# Side-chain edits in a nanobody directed at a bacterial short chain dehydrogenase

The target is a bacterial short chain dehydrogenase, represented by a sequence that may cover only part of the enzyme. The site combines a helical face with neighbouring strand and loop residues.

Target sequence: MKLKDKVAVITGSSKGIGAGIAKEYAKEGAKVVVNYASSKESADRVVAEITRNGGTAIAVQADISKIADIKRLFEEVNKAYGKLDILVNNASVWRYEMLAD

Starting nanobody (VHH): QVKLQESGGGLVQPGGSLRLSCASSVPLDNLIRMGWYRQAPGKQRELVAGILLADMTRYADSVKGRFTISRDDAKNTVFLQMNSLTTEDTAVYYCNAVSLRGGLFLEYWGQGTQVTVSS

Predicted starting complex, target first:
Amino acid sequence: MKLKDKVAVITGSSKGIGAGIAKEYAKEGAKVVVNYASSKESADRVVAEITRNGGTAIAVQADISKIADIKRLFEEVNKAYGKLDILVNNASVWRYEMLAD
Amino acid sequence: QVKLQESGGGLVQPGGSLRLSCASSVPLDNLIRMGWYRQAPGKQRELVAGILLADMTRYADSVKGRFTISRDDAKNTVFLQMNSLTTEDTAVYYCNAVSLRGGLFLEYWGQGTQVTVSS
């Protein structure tokens, strides 16, 4: 498993491409955070699919346009998983990988 | 929009120490992340250390235990304390910041500061 024991946050991952990334990362062994702004039900379905398939995920509400929400998101990740290795901003060209070597 | 100014590089003997500084033109609480990357001649740029909002820190394996990233919010400055330096640490060190603009993560880089470890 390519991402075993990595902690990944995928922003906007309750639907579409973001949800696809979240599921694939979990399949590769990552502990995943599914981020949603307003649709808790969609995020919960993604988490349920991941956990049903033996993966690890939680859903966290955050409006990524607001810095205070991002700070709270990072606090929740730290509380749940103790670290953050990968941050995929689904609405950005930037990726952050702290353990890429 | 975000300007980063590194300082503190120079020439040092193996086993020595240096402290790098990166001053930000904006308050650090407005930045998602700050960090230090380095690039040696002929090599790819690599992450050295990072500090996120909520103060989570990360280090490359090659520097863990020797380097410490820290921040001073009053000075809008992030530091990299580098101890027990070896010739393998010779590189240009770049400050990096990630800000938020309209839901997008935007990356900013400093000009770099040369660190040379030589006997």
């Amino acid at each position: 498993m390519k991402l075993k024991d990595k902690v990944a946050v995928i922003t906007g991952s309750s639907k579409g491409i973001g949800a696809g990334i979240a599921k694939e990362y979990a399949k590769e062994g990552a502990k995943v955070v599914v981020n949603y702004a307003s649709s808790k039900e969609s995020a919960d379905r993604v988490v349920a699919e991941i956990t049903r398939n033996g993966g690890t995920a939680i859903a966290v509400q955050a409006d990524i346009s607001k810095i205070a929400d991002i700070k709270r998101l990072f606090e929740e990740v730290n509380k749940a998983y103790g670290k953050l290795d990968i941050l995929v901003n689904n609405a950005s060209v930037w990726r952050y990988e702290m353990l890429a070597d | 929009q975000v300007k980063l100014q590194e300082s503190g590089g120079g020439l040092v003997q193996p086993g020595g120490s240096l402290r790098l500084s990166c001053a930000s033109s904006v308050p650090l609480d407005n930045l998602i992340r700050m960090g230090w990357y380095r690039q040696a001649p002929g090599k790819q740029r690599e992450l050295v250390a990072g500090i996120l909002l909520a103060d989570m820190t990360r280090y490359a394996d090659s520097v863990k235990g020797r380097f410490t990233i820290s921040r001073d919010d009053a000075k809008n400055t992030v530091f990299l304390q580098m101890n027990s330096l070896t010739t393998e640490d010779t590189a240009v060190y770049y400050c990096n910041a990630v800000s938020l603009r309209g839901g997008l993560f935007l990356e900013y880089w400093g000009q770099g500061t040369q660190v040379t470890v030589s006997s």

All structures and binding effects described here are computed, and none is measured. Numbering is sequential along each chain and follows no antibody scheme.

Initially, the binder's CDR1 and CDR2 loops meet the target helix around Ile70 and Phe74, while CDR3 reaches target Ser65, Asn89 and Trp94. Each trial edits the parent sequence, meaning the best binder design so far, and is compared with it.

## Trial 1: L31F+R58K+E107Q

Binder Leu31 grazes target Ile67, binder Arg58 grazes target Leu84 and Asp85, and binder Glu107 has no stable contact. The variant is predicted to bind about as strongly as the parent sequence, which is kept. The pose shifts, but the edited residues remain peripheral, which may explain the tolerance.

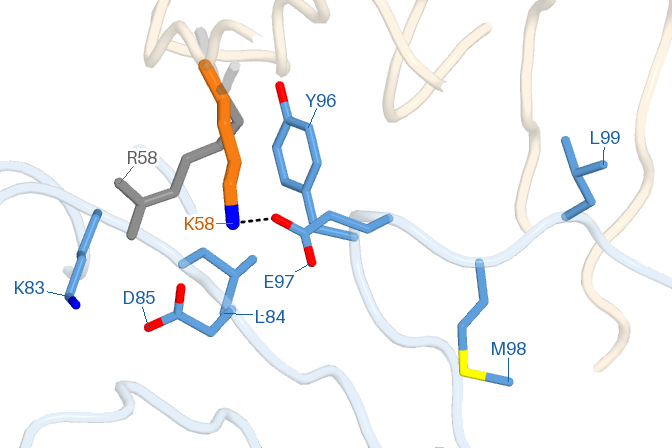
R58K near target Leu84, Asp85 and Glu97, with the old side chain gray, the new one orange and target residues blue. In every panel, a dashed line is a polar contact in that particular model; the discussion ignores those that don't recur across predictions.

## Trial 2: L100I

Binder Leu100, in CDR3, rests against target Ser65, Lys66, Ile67 and Ile70. Once L100I is made, the binder is expected to grip about as tightly, and the edit is not retained. Isoleucine meets target Ile64 and Ile70 in a shifted pose, apparently offering comparable aliphatic packing.

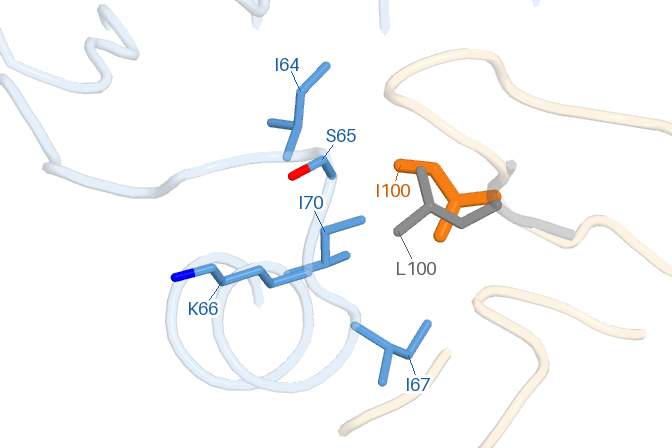
L100I beside target Ile64, Ser65 and Ile70.

## Trial 3: L53P

Binder Leu53, in CDR2, lies against target Ile67, Lys71 and Phe74. Set against the parent sequence, L53P shows inferior predicted binding. Proline loses target Ile67, and both adjacent binder residues lose target Phe74. A new salt bridge from binder Asp29 to target Lys71 seems insufficient compensation.

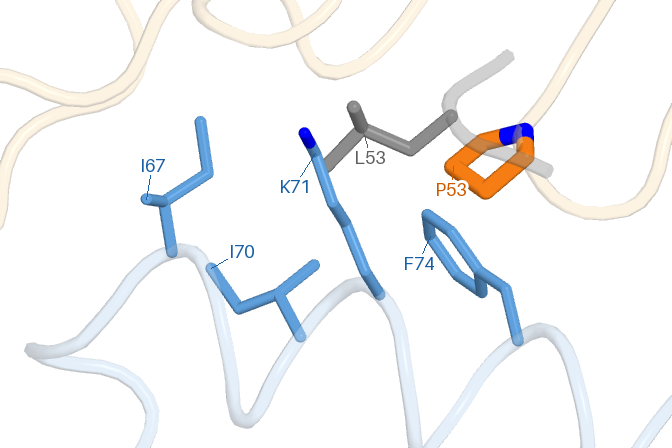
L53P beside target Ile67, Lys71 and Phe74.

## Trial 4: M56A

Binder Met56, in CDR2, spans target Phe74, Asn78, Lys83 and Leu84. The M56A variant is expected to bind far less strongly. No reliable pose emerges, plausibly because alanine cannot fill the space between helix and loop.

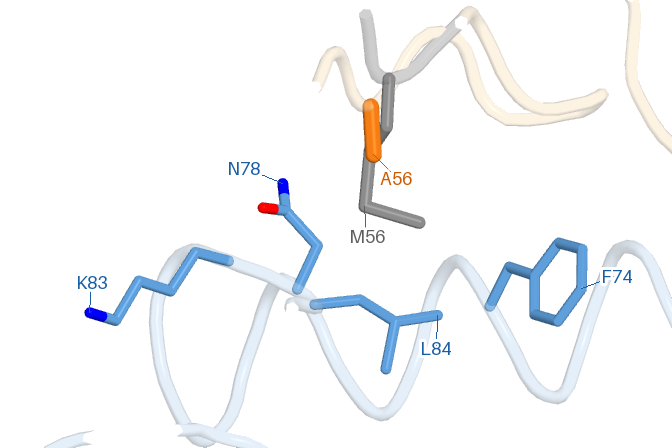
M56A among target Phe74, Asn78, Lys83 and Leu84.

## Trial 5: L52D

Binder Leu52, in CDR2, contacts target Phe74 and Leu84. With L52D, the binder is predicted to grip more loosely. Aspartate keeps only target Phe74, which binder Leu53 now loses. Placing a carboxylate against this nonpolar surface is likely costly.

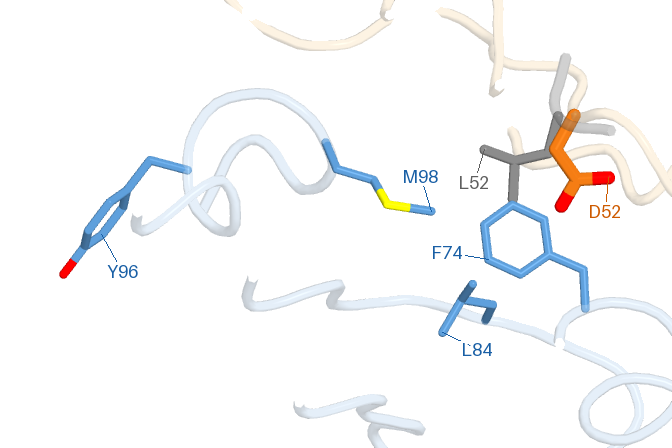
L52D beside target Phe74 and Leu84.

## Trial 6: R33F

Binder Arg33, in CDR1, makes no persistent target contact. Modelled binding of R33F is far inferior to that of the parent sequence. The variant cannot be placed with confidence, a result the contacts do not explain.

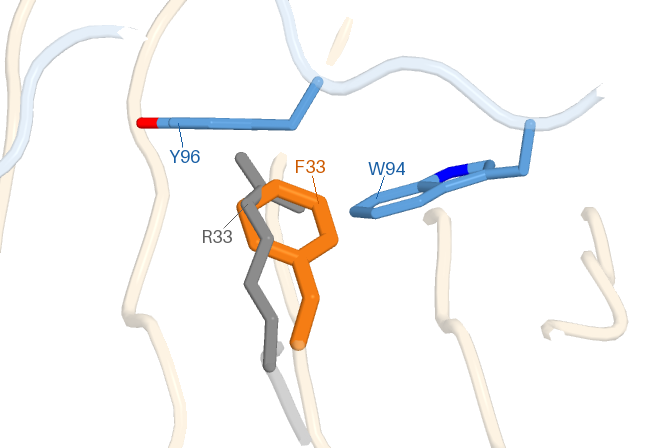
R33F near target Trp94 and Tyr96.

## Trial 7: N30M

Binder Asn30, in CDR1, only brushes target Ile67. The N30M variant is predicted to bind about as strongly and is not carried forward. Although the pose moves, methionine makes the same marginal contact and presumably buries little additional surface.

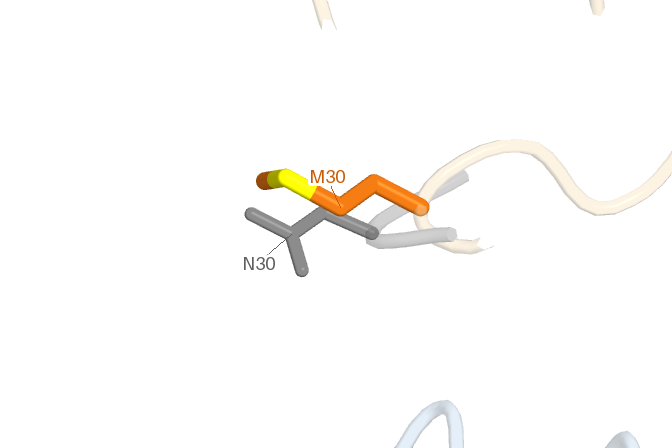
N30M, with no target residue close enough to be drawn.

## Trial 8: A54L

Binder Ala54, in CDR2, sits against target Phe74 and Glu75. After A54L, the predicted grip is far looser. No dependable pose is found, suggesting that leucine is too large for this close approach to the helix.

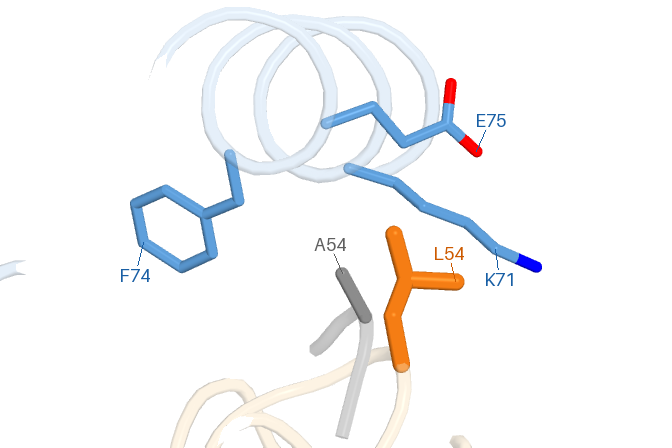
A54L beside target Lys71, Phe74 and Glu75.

## Trial 9: L100F

Binder Leu100 covers target Ser65, Lys66, Ile67 and Ile70. Compared with the parent sequence, L100F has inferior computed binding. In a shifted pose, phenylalanine gains target Ile64 but loses Lys66 and Ile67. Isoleucine loses those contacts without penalty, so the ring's bulk or shape is the likelier cause.

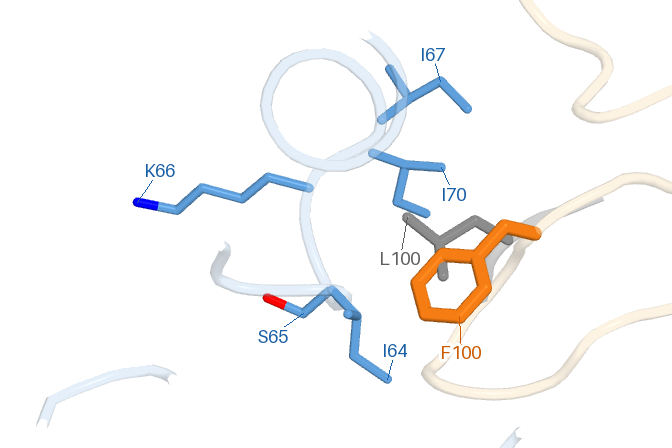
L100F beside target Ile64, Ser65 and Ile70.

## Trial 10: I32R

Binder Ile32, in CDR1, nestles against target Ile70 and Phe74. The I32R variant is predicted to bind much less strongly. Its placement is uncertain, and a long, charged side chain seems ill suited to this hydrophobic patch.

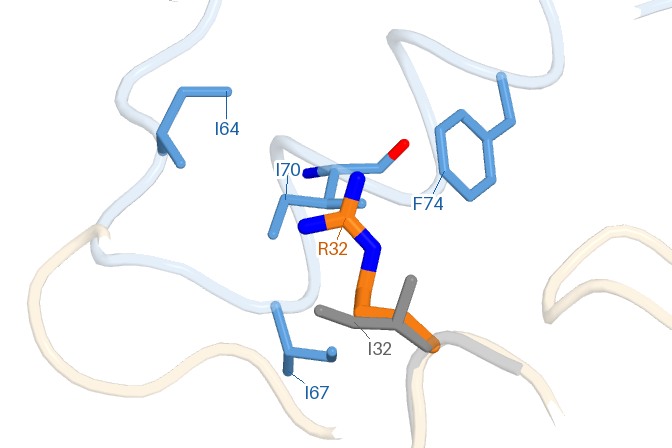
I32R laid onto the parent pose, near target Ile70 and Phe74.

## Trial 11: L53E

Binder Leu53 touches target Ile67, Lys71 and Phe74. Once L53E is made, the binder is expected to hold far more loosely. No convincing pose remains. Glutamate could in principle pair with the lysine, but this result, like that for proline, suggests that nonpolar coverage matters more.

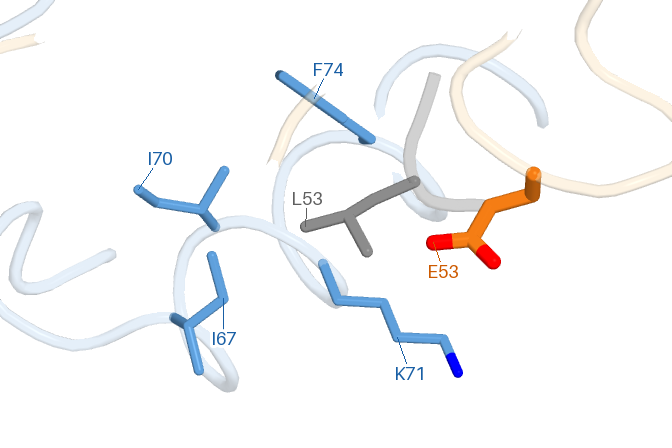
L53E laid onto the parent pose, near target Ile67, Lys71 and Phe74.

## Trial 12: L31F+R33M+G103F

Binder Leu31 grazes target Ile67, binder Arg33 has no stable partner, and the backbone of binder Gly103, in CDR3, hydrogen-bonds to target Asn89. The variant's predicted binding is far inferior to that of the parent sequence. It has no reliable pose, and the loss cannot be assigned to any one edit.

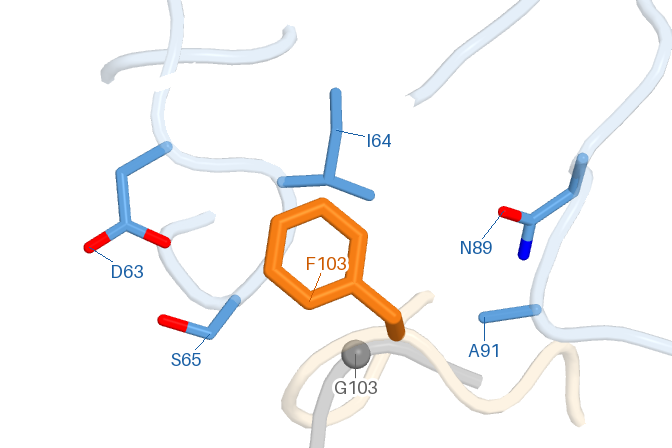
G103F laid onto the parent pose, near target Ile64, Ser65 and Asn89.

## Trial 13: L106P

Binder Leu106, in CDR3, has no lasting contact with the target. The L106P variant is expected to bind more strongly and becomes the parent sequence. Proline makes no lasting contact either, but the pose shifts and binder Leu104 reaches target Tyr96. The effect may be indirect, with proline restricting the loop's backbone.

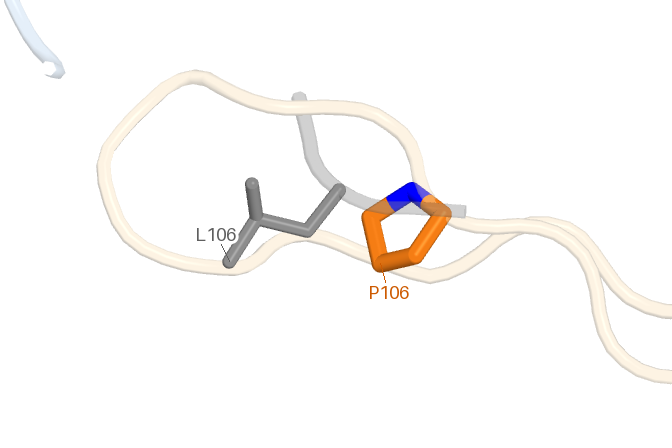
L106P, with no target residue near enough to be shown.

## Trial 14: G103M

Binder Gly103 engages target Asn89 through a backbone hydrogen bond. With G103M, the binder is predicted to grip more tightly, and the edit is carried forward. Methionine preserves that bond and adds packing against target Ser65, Ala91 and Ser92, apparently filling vacant space. A new salt bridge between binder Arg58 and target Asp85 may also contribute.

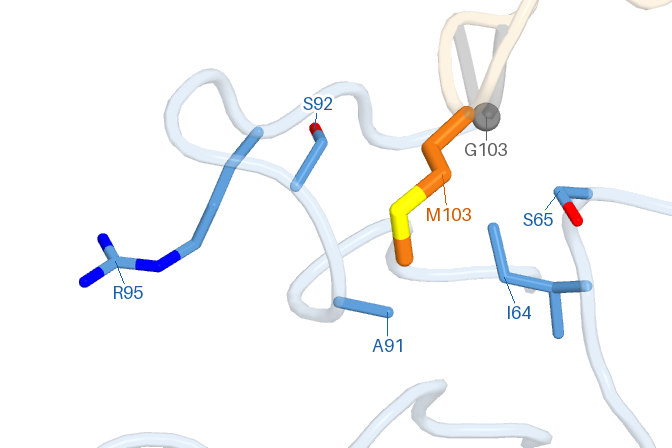
G103M among target Ser65, Ala91 and Ser92.

## Trial 15: R33E+M103L+E107Q

Binder Arg33 and Glu107 lack stable contacts, while binder Met103 meets target Ser65, Ala91 and Ser92 and bonds to Asn89. Set against the parent sequence, the variant shows superior predicted binding, and all three edits are retained.

Binder Leu103 keeps the backbone bond and exchanges target Ala91 for Ile64. Binder Glu33 brushes target Leu99, and binder Gln107 brushes target Glu97 and Met98. The salt bridge to target Asp85 disappears, as does the contact of binder Leu52 with target Leu84. Better hydrophobic packing could account for the gain, but no edit is isolated.

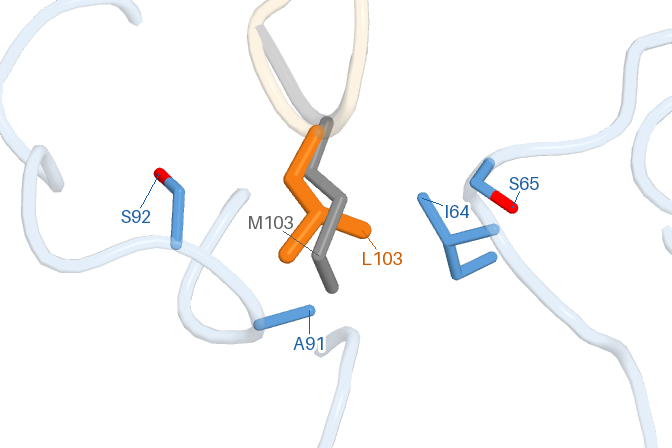
M103L among target Ile64, Ser65, Ala91 and Ser92.

## Trial 16: L104G

Binder Leu104, in CDR3, now leans on target Trp94. The L104G variant is predicted to bind far less strongly. Glycine merely skims target Asn89, and in the shifted pose binder Ile32 and Leu53 both lose target Ile70. The leucine may therefore help orient the whole interface.

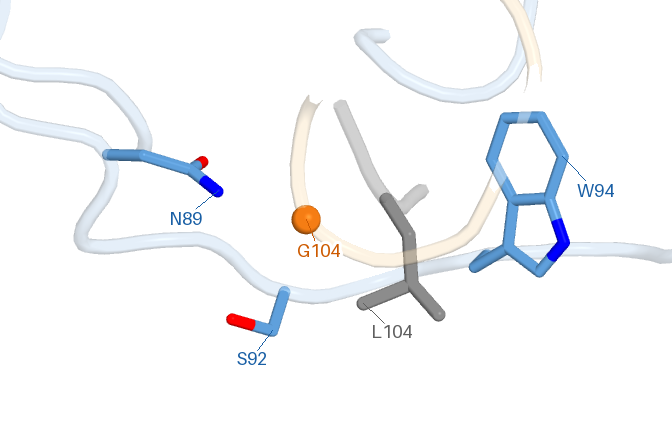
L104G near target Asn89, Ser92 and Trp94.

## Trial 17: L100F+G102W+L103Y

In CDR3, binder Leu100 covers target Ser65 to Ile67 and Ile70, and binder Gly102 grazes target Ile64 and Ser65. Binder Leu103 meets target Ile64, Ser65, Ser92 and Asn89. After these edits, the modelled grip is far looser. Most contacts survive, including the backbone bond, so they do not readily explain the loss. Three added aromatic side chains may crowd the loop.

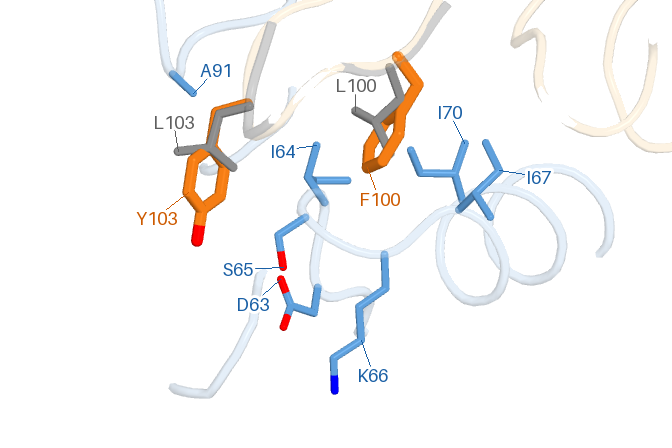
L100F+L103Y beside target Ile64, Ser65, Ile70 and Ala91.

## Trial 18: I32S+L103I+F105L

Binder Ile32 contacts target Ile70 and Phe74, and binder Leu103 meets target Ile64, Ser65, Ser92 and Asn89. Binder Phe105, in CDR3, rests on target Ile64, Leu87 and Asn89. The variant's computed binding is far inferior to that of the parent sequence. No trustworthy pose results, perhaps because nonpolar bulk is removed from two loops, though the individual effects cannot be separated.

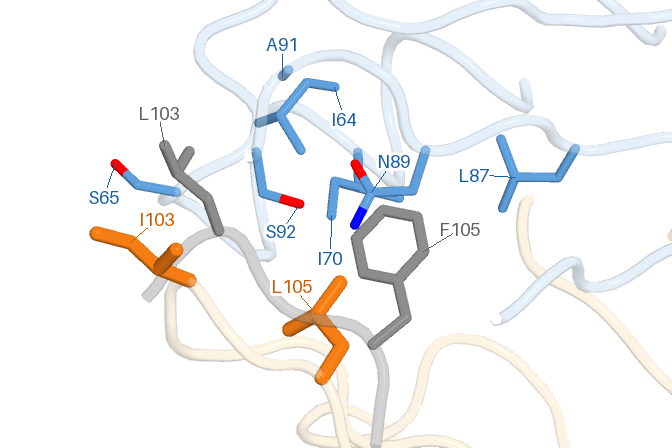
L103I+F105L laid onto the parent pose, near target Ile64, Leu87 and Asn89.

## Trial 19: L100R

Binder Leu100 still lies across target Ser65, Lys66, Ile67 and Ile70. The L100R variant is predicted to bind less strongly, so the parent sequence stands. Arginine hydrogen-bonds to the backbone of target Ser65 and keeps Ile70, but loses Lys66 and Ile67. Alongside the isoleucine and phenylalanine results, this suggests a preference for a medium-sized aliphatic side chain.

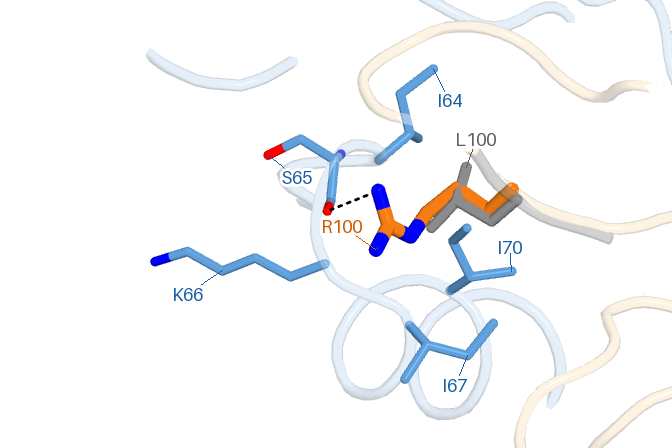
L100R beside target Ser65, Lys66, Ile67 and Ile70.

## The final design: R33E+G103L+L106P+E107Q

The best design arises in trial 15 and is predicted to bind far better than the start, with a confidently modelled interface.

Final sequence: QVKLQESGGGLVQPGGSLRLSCASSVPLDNLIEMGWYRQAPGKQRELVAGILLADMTRYADSVKGRFTISRDDAKNTVFLQMNSLTTEDTAVYYCNAVSLRGLLFPQYWGQGTQVTVSS

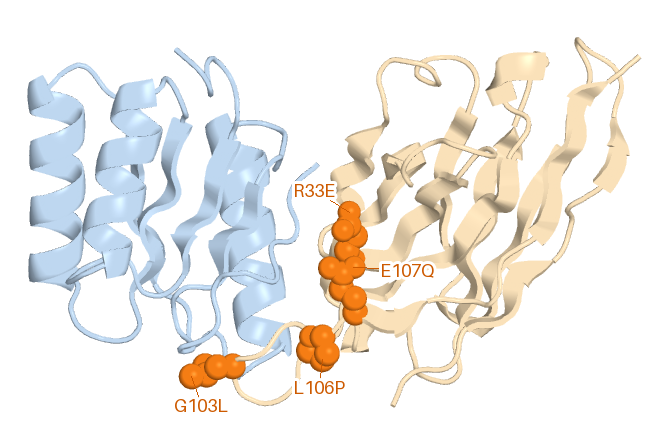
The final complex, with the target pale blue, the binder pale orange and side chains that differ from the start as orange spheres.

The predictions favor nonpolar coverage of the target helix around Ile70 and Phe74. Binder Ile32, Leu52 and Leu53 supply aliphatic packing, Ala54 fits where space appears limited, and Met56 provides the length to reach the adjoining target loop.

In the binder's CDR3, they favor leucine or isoleucine at 100, and leucine or methionine at 103 with its backbone bond to target Asn89 intact. Binder Leu104 covers target Trp94, while binder Phe105, never edited alone, covers target Ile64 and Leu87. Proline is preferred at binder position 106 despite having no stable contact.

The predictions disfavor charge at binder positions 32, 52, 53 and 100, proline at 53, added bulk at 54, and truncation at 56 or 104. They also disfavor phenylalanine at 33 or 100 and a cluster of aromatic residues across 100, 102 and 103.